Q: The target is a bacterial NifU family protein: MSASPTVLRAIDRALDRIREGLAPDGFELRVERVTDEGIVELVLQALPDACLDCLVPDQLLDAMLRQAIAPVYPALREVRLEKRLPEEGR

The starting minibinder is: SPRERIREMAEEMERELTEMRPEMRHLAVDEVGMDREEFERWYDGVPAKVERKAAQYEGEEPEEGLRKMEELQELKTKGMEYLMEFLRKEAQ

Predicted starting complex, target first:
């Protein structure tokens, strides 16, 4: 179950400024899924040369994401961010 | 020279980051509730990243290194200002 394509595009556009801020550090951000329950699932992809220490702390990043999404998606309940880092556990 | 300009730009970025630090700390720690030690560790790392990138770009072709540094300055400084704008709204 997922939100309409119009909602997905609105959320994606709402993330443009944050996406721009992450790019210099080697991260890409995309919307993976928006559920009927108001959960927005995002993927933060680290590129091979990403600066892992550069990433904004989780609490601040969550605040940024919620602030950007809420105006265009009032049903927002939760932002879930999956980080895909180049090296797991090492 | 391009290397001198890269150095100057790194110093400018570091000054700007230092100037932003008190308000960023207030927003992150006092308004969002981030642990203070975690904030300080994170913020200490931001200038260190600028230094790493500057050193990298100084080692590249002079004009290409300068171009990359100009792009870094614009995006990084504006990104930090943008972060503060978002956090100010969260603190409302």
């Amino acid at each position: 179950m997922s939100a309409s394509p119009t909602v997905l595009r609105a959320i994606d556009r709402a993330l443009d400024r944050i996406r721009e801020g992450l790019a210099p550090d080697g991260f890409e951000l995309r919307v993976e899924r928006v559920t009927d329950e108001g959960i927005v699932e995002l993927v933060l992809q680290a590129l091979p040369d990403a600066c892992l220490d550069c990433l904004v702390p989780d609490q601040l990043l969550d605040a940024m994401l919620r602030q950007a999404i809420a105006p265009v998606y009032p049903a927002l309940r939760e932002v879930r961010l999956e980080k895909r880092l180049p090296e797991e556990g090492r | 020279s391009p290397r001198e300009r890269i150095r100057e730009m790194a110093e400018e970025m570091e000054r700007e980051l230092t100037e932003m630090r008190p308000e960023m700390r207030h927003l992150a720690v006092d308004e969002v509730g981030m642990d203070r030690e975690e904030f300080e560790r994170w913020y200490d790392g931001v200038p260190a990243k600028v230094e790493r990138k500057a050193a990298q770009y100084e080692g590249e072709e002079p004009e290409e290194g300068l171009r990359k540094m100009e792009e870094l300055q614009e995006l990084k400084t504006k990104g930090m200002e943008y972060l503060m704008e978002f956090l100010r709204k969260e603190a409302q």

A: Every structure and binding effect discussed here is computed, not measured.

Q: The first mutation is K76→Y, in the binder's third helix, where the lysine forms a salt bridge with target D25. Is this mutant a stronger or a weaker candidate?

A: Neither; it is predicted to be equivalent. Tyrosine hydrogen-bonds to D25 and rests against target P24, which may offset the lost charge pairing. The template, meaning the best design so far, remains the starting sequence.

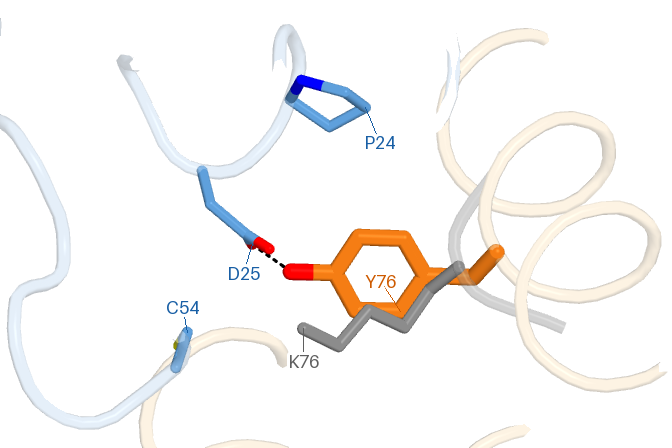
K76→Y near target P24, D25 and C54, with the old side chain gray, the new one orange and target residues blue. Throughout, dashed lines are the polar contacts of just the one model drawn; the text goes by what most predictions agree on, which may be fewer bonds.

Q: Does K76→T, which replaces the same salt-bridging lysine, leave binding unchanged?

A: Yes, predicted binding is about the same, so the template stays. The short threonine has no lasting contact with the target, which suggests that the salt bridge contributes little.

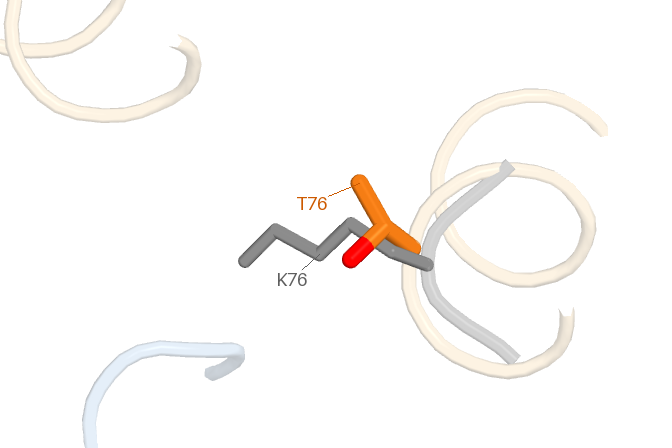
K76→T, with the old binder superimposed on the new pose.

Q: Binder Y82, also in helix 3, lies against target R17. How does Y82→W fare compared with the template?

A: About equally in the predictions, and it is not kept. Tryptophan touches target I18 and M64 as well as R17, so the site seems to accept a larger ring without rewarding it.

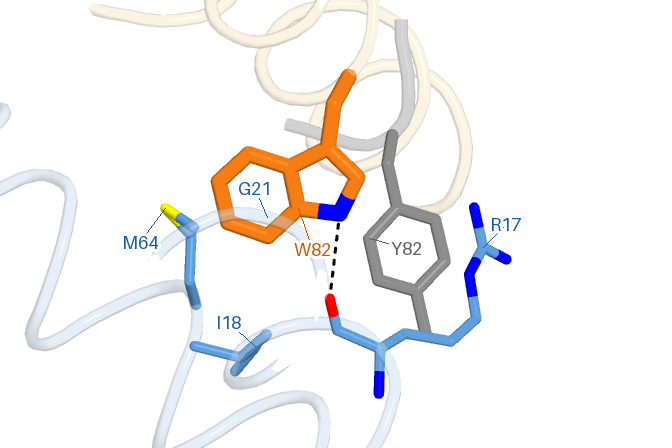
Y82→W among target R17, I18, G21 and M64.

Q: Binder L72, earlier in that helix, only grazes target P24. Does L72→F leave binding intact?

A: Yes, and predicted binding improves, so F72 enters the template. The ring makes no steady target contact in this model. Elsewhere, binder W42 gains a hydrogen bond to the backbone of target C54, and binder Y82 and F86 reach target M64 and A63 respectively, while some packing on target L60 is lost. The benefit may be indirect, through a shift in how the binder sits.

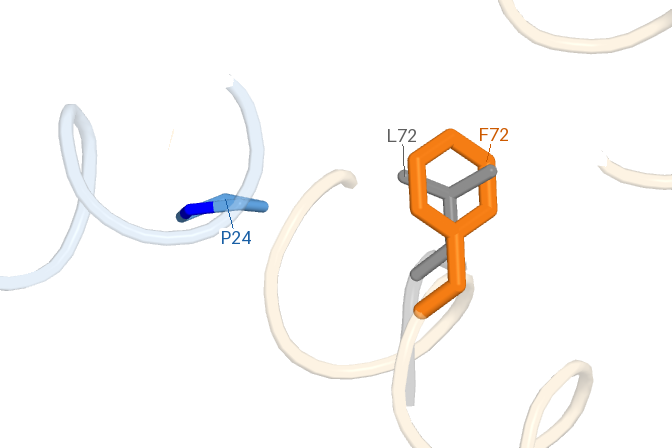
L72→F with target P24.

Q: Binder L75, a helical turn along, rests on target P24. Is the L75→Y mutant a stronger binder than the template?

A: No, it is predicted to be far weaker. Tyrosine still meets P24, and packing on target L60 returns, but binder W42 loses its hydrogen bond and F86 leaves target A63. The bulkier side chain may disturb the fit, though these contacts do not explain so large a drop.

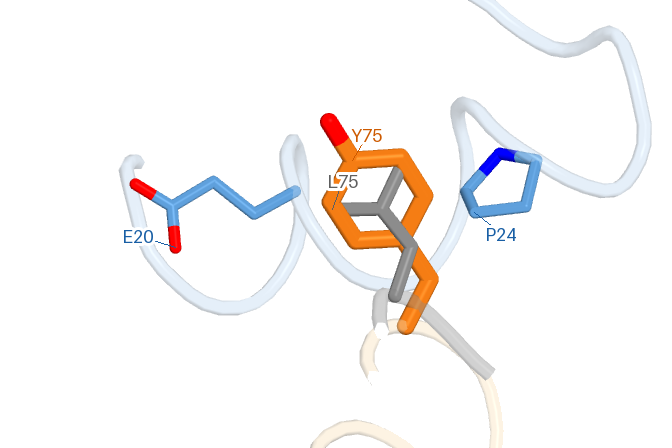
L75→Y beside target E20 and P24.

Q: Late in helix 3, binder F86 touches target A63, M64 and Q67. Would F86→V make a stronger or a weaker candidate?

A: A far stronger one, by prediction, and it becomes the template. Valine keeps those neighbors, and its backbone hydrogen-bonds to Q67. Binder A28 and L83 now reach target L60, and binder E90 reaches A63. A smaller hydrophobic group probably lets the binder settle more snugly against this target helix.

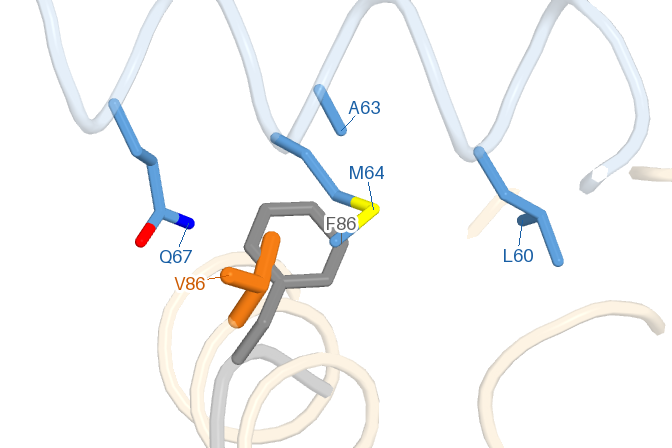
F86→V facing target L60, A63, M64 and Q67.

Q: Next door, binder E85 forms a salt bridge with target R17. Does E85→W leave binding unchanged?

A: No, computed binding falls sharply. Tryptophan gives up the salt bridge and leans on target Q67, which loses its hydrogen bonds to binder E90 and the V86 backbone. Both the missing charge and the disturbance at Q67 could contribute.

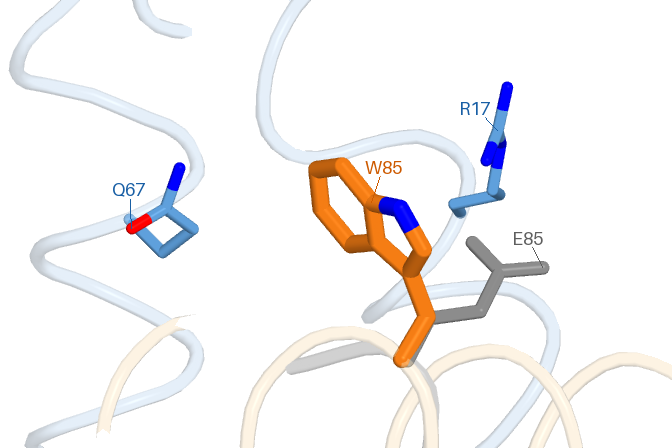
E85→W with target R17 and Q67.

Q: In the current template, binder Y82 covers target R17, I18 and M64. How does Y82→E fare?

A: It is predicted to fare worse. Glutamate pairs with R17, but binder E85 loses its own bridge to that arginine, and position 82 no longer touches I18 or M64. The mutant apparently sacrifices hydrophobic packing just to move a salt bridge.

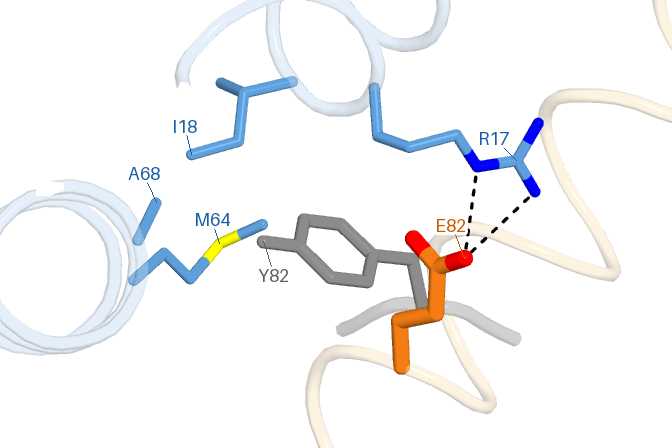
Y82→E near target R17, I18, M64 and A68.

Q: Binder L83, in helix 3, sits against target L60 and M64. Does L83→M leave binding intact?

A: No, it impairs modelled binding. Methionine keeps M64 but trades L60 for target V56. Both side chains are hydrophobic, so the branched shape of leucine may suit this patch better than a flexible, straight chain.

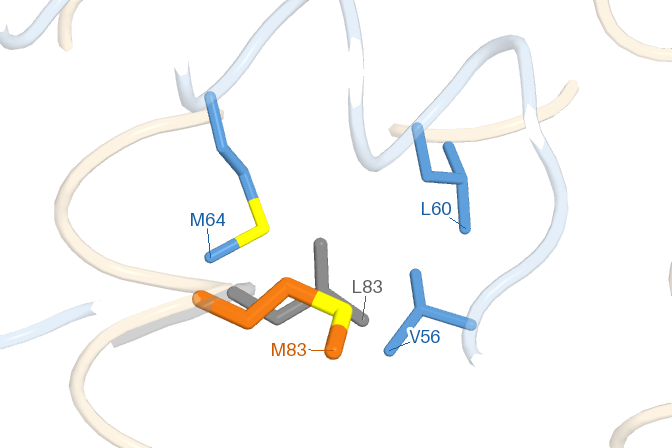
L83→M among target V56, L60 and M64.

Q: Y82→P replaces the binder ring lying over target R17, I18 and M64. Is this mutant stronger than the template?

A: No, it is expected to bind far more weakly. Proline retains only R17. Binder F72, L83 and V86 also lose contacts along helix 3, although V32 gains some in helix 1. Proline cannot donate a backbone hydrogen bond, so it probably distorts the helix as well as uncovering the hydrophobic patch.

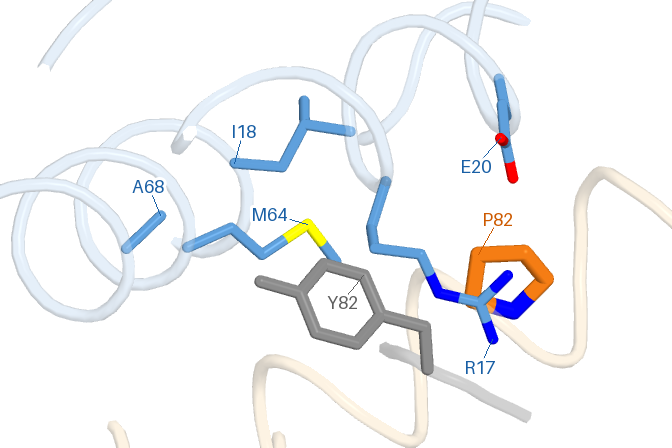
Y82→P with target R17, I18, E20, M64 and A68.

Q: In helix 1, binder V32 just brushes target Q59 and L60. Would V32→Y be a stronger or a weaker candidate?

A: Neither, the predictions suggest, so valine stays. Tyrosine lies across target Q59, L60 and A63 and hydrogen-bonds to the Q59 backbone. It is unclear why the added contact brings no gain.

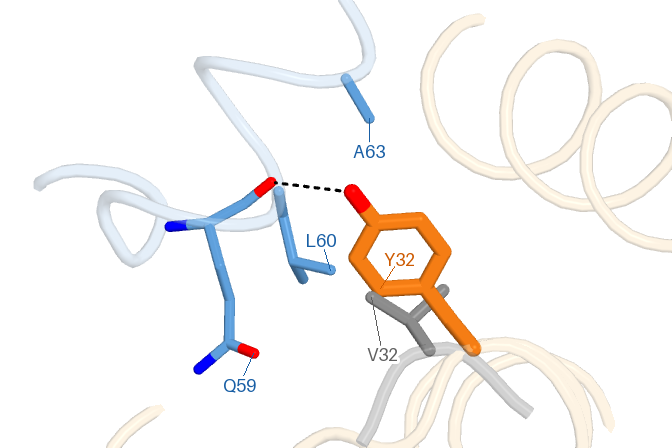
V32→Y beside target Q59, L60 and A63.

Q: Near the end of helix 3, binder E90 touches target A63 and hydrogen-bonds to target Q67. Is binding unchanged by E90→Q?

A: No, predicted binding drops steeply. Glutamine only skims A63, and Q67 loses its hydrogen bonds to both this side chain and the binder's V86 backbone. The charged carboxylate is a better acceptor than an amide, and may hold Q67 in position for that backbone bond.

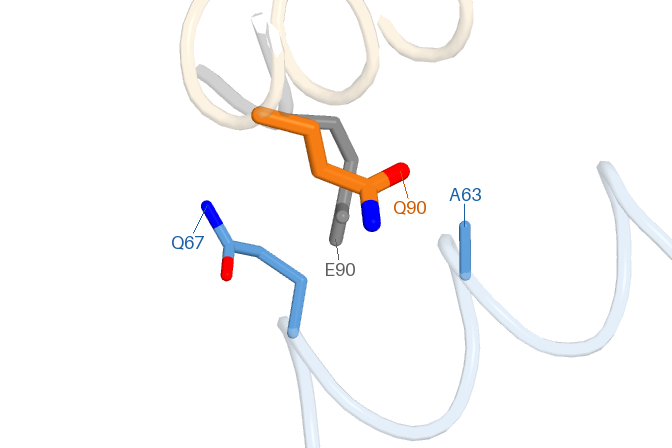
E90→Q with target A63 and Q67.

Q: The adjacent binder residue, K89, lies along target Q67. How does K89→A compare with the template?

A: It comes out worse in the predictions. Alanine hardly reaches Q67, and binder E90 loses its hydrogen bond there. New polar contacts elsewhere, including a salt bridge from binder K53 to target D49, do not compensate. The long lysine chain plausibly helps brace Q67.

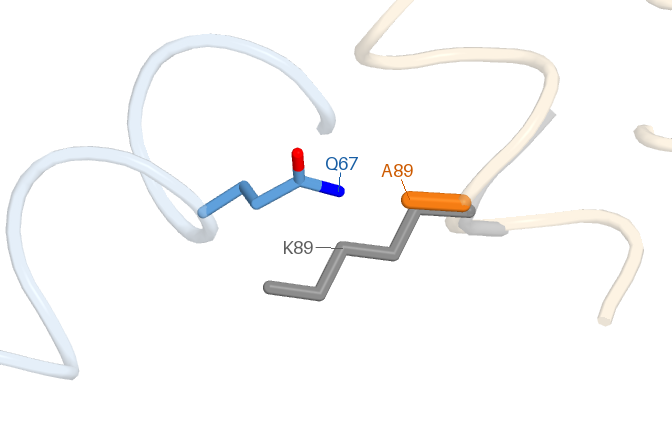
K89→A next to target Q67.

Q: In helix 2, binder K49 contacts target C51 and C54. Does binding survive K49→N?

A: Yes, it is predicted to improve, and N49 joins the template. Asparagine touches the same cysteines, so the contacts do not explain the gain. One possibility is that a short, neutral side chain costs less to confine there than a flexible, charged one.

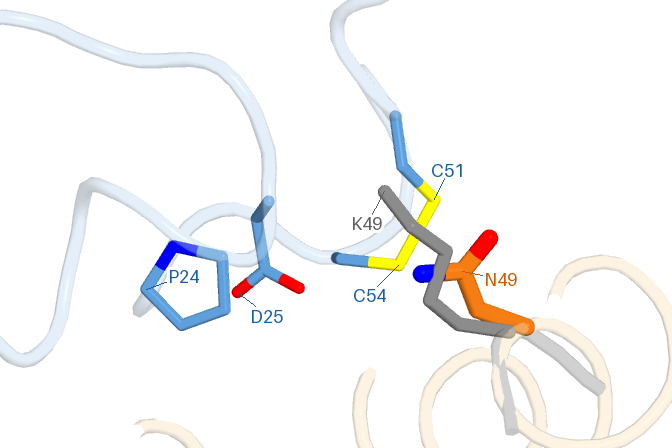
K49→N near target P24, D25, C51 and C54.

Q: Y82→L puts a nonaromatic side chain where the binder's tyrosine meets target R17, I18 and M64. Is this mutant a stronger binder?

A: No, its computed binding is equivalent, and tyrosine stays. Leucine holds the same partners, while binder L83 adds target V56. Tyrosine, tryptophan and leucine can all reach I18 and M64, whereas glutamate and proline lose them, so hydrophobic coverage seems to matter more than a ring.

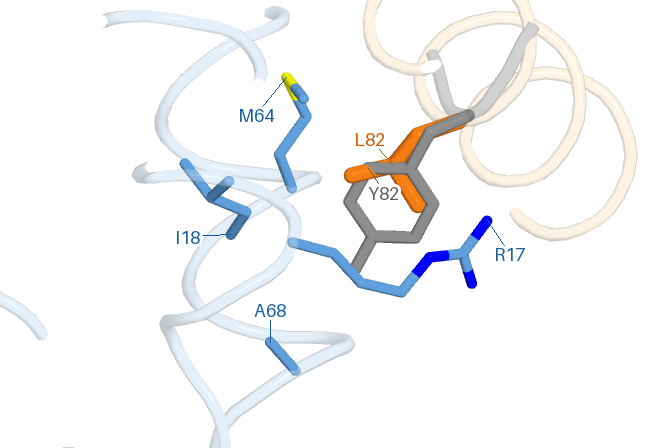
Y82→L among target R17, I18, M64 and A68.

Q: Binder V86 nestles against target A63, M64 and Q67, with a backbone hydrogen bond to Q67. Does reverting it, V86→F, give a stronger or a weaker candidate?

A: A weaker one, as modelled. Phenylalanine keeps the neighbors but loses the hydrogen bond, and binder A28, K89 and E90 lose their packing on target L60, Q67 and A63 respectively. This supports the idea that a large ring here props the surfaces apart.

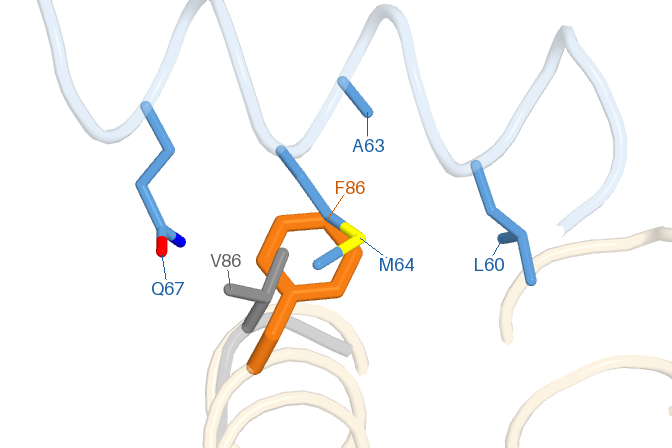
V86→F facing target L60, A63, M64 and Q67.

Q: In this template, binder V32 touches target Q59 and hydrogen-bonds to it through the backbone. Does V32→M leave binding unchanged?

A: Yes, essentially no change is predicted, and the template stands. Methionine keeps those interactions and adds target L60, while binder L87 loses its contact with L60. The exchange may simply cancel out.

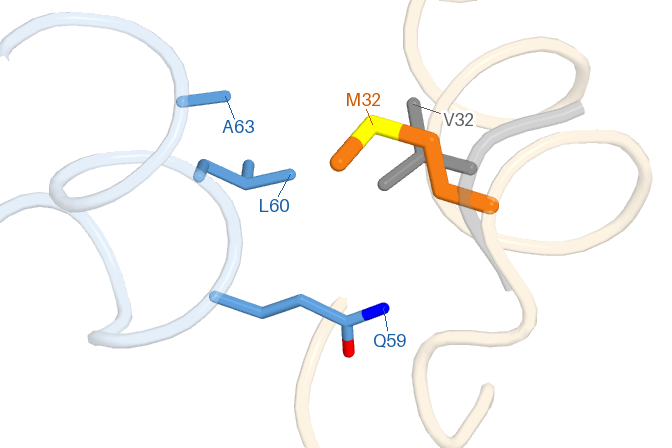
V32→M beside target Q59, L60 and A63.

Q: Which design ranks best overall?

A: The one carrying L72→F, F86→V and K49→N, which is predicted to bind far better than the start: SPRERIREMAEEMERELTEMRPEMRHLAVDEVGMDREEFERWYDGVPANVERKAAQYEGEEPEEGLRKMEEFQELKTKGMEYLMEVLRKEAQ

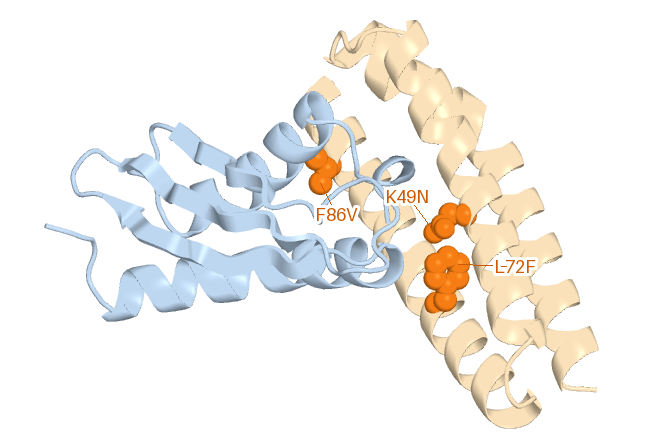
The final complex, with the target pale blue, the binder pale orange and side chains that differ from the start as orange spheres.

Q: What does this target want from a binder?

A: The predictions favor an interface carried mainly by binder helix 3. Position 86 does better with compact valine against target A63, M64 and Q67. Position 82 needs a sizeable hydrophobic group over target I18 and M64, and leucine is preferred at 83, also on M64. Near target P24, the favored binder pair is F72 and L75. The most sensitive polar site appears to be target Q67, held by binder E90, K89 and the V86 backbone, while binder E85 pairs with target R17.

From helix 2, binder W42 covers target C54, V56 and P57, and asparagine is favored over lysine at 49, beside the target's cysteines. Binder A28, M34 and L87 gather around target L60, though they, like W42, are not varied here. Binder positions 32 and 76 tolerate the substitutions tried.

The predictions argue against bulky aromatics at binder positions 75, 85 and 86, glutamate or proline at 82, trimming K89 to alanine, and replacing the carboxylate of E90 with an amide.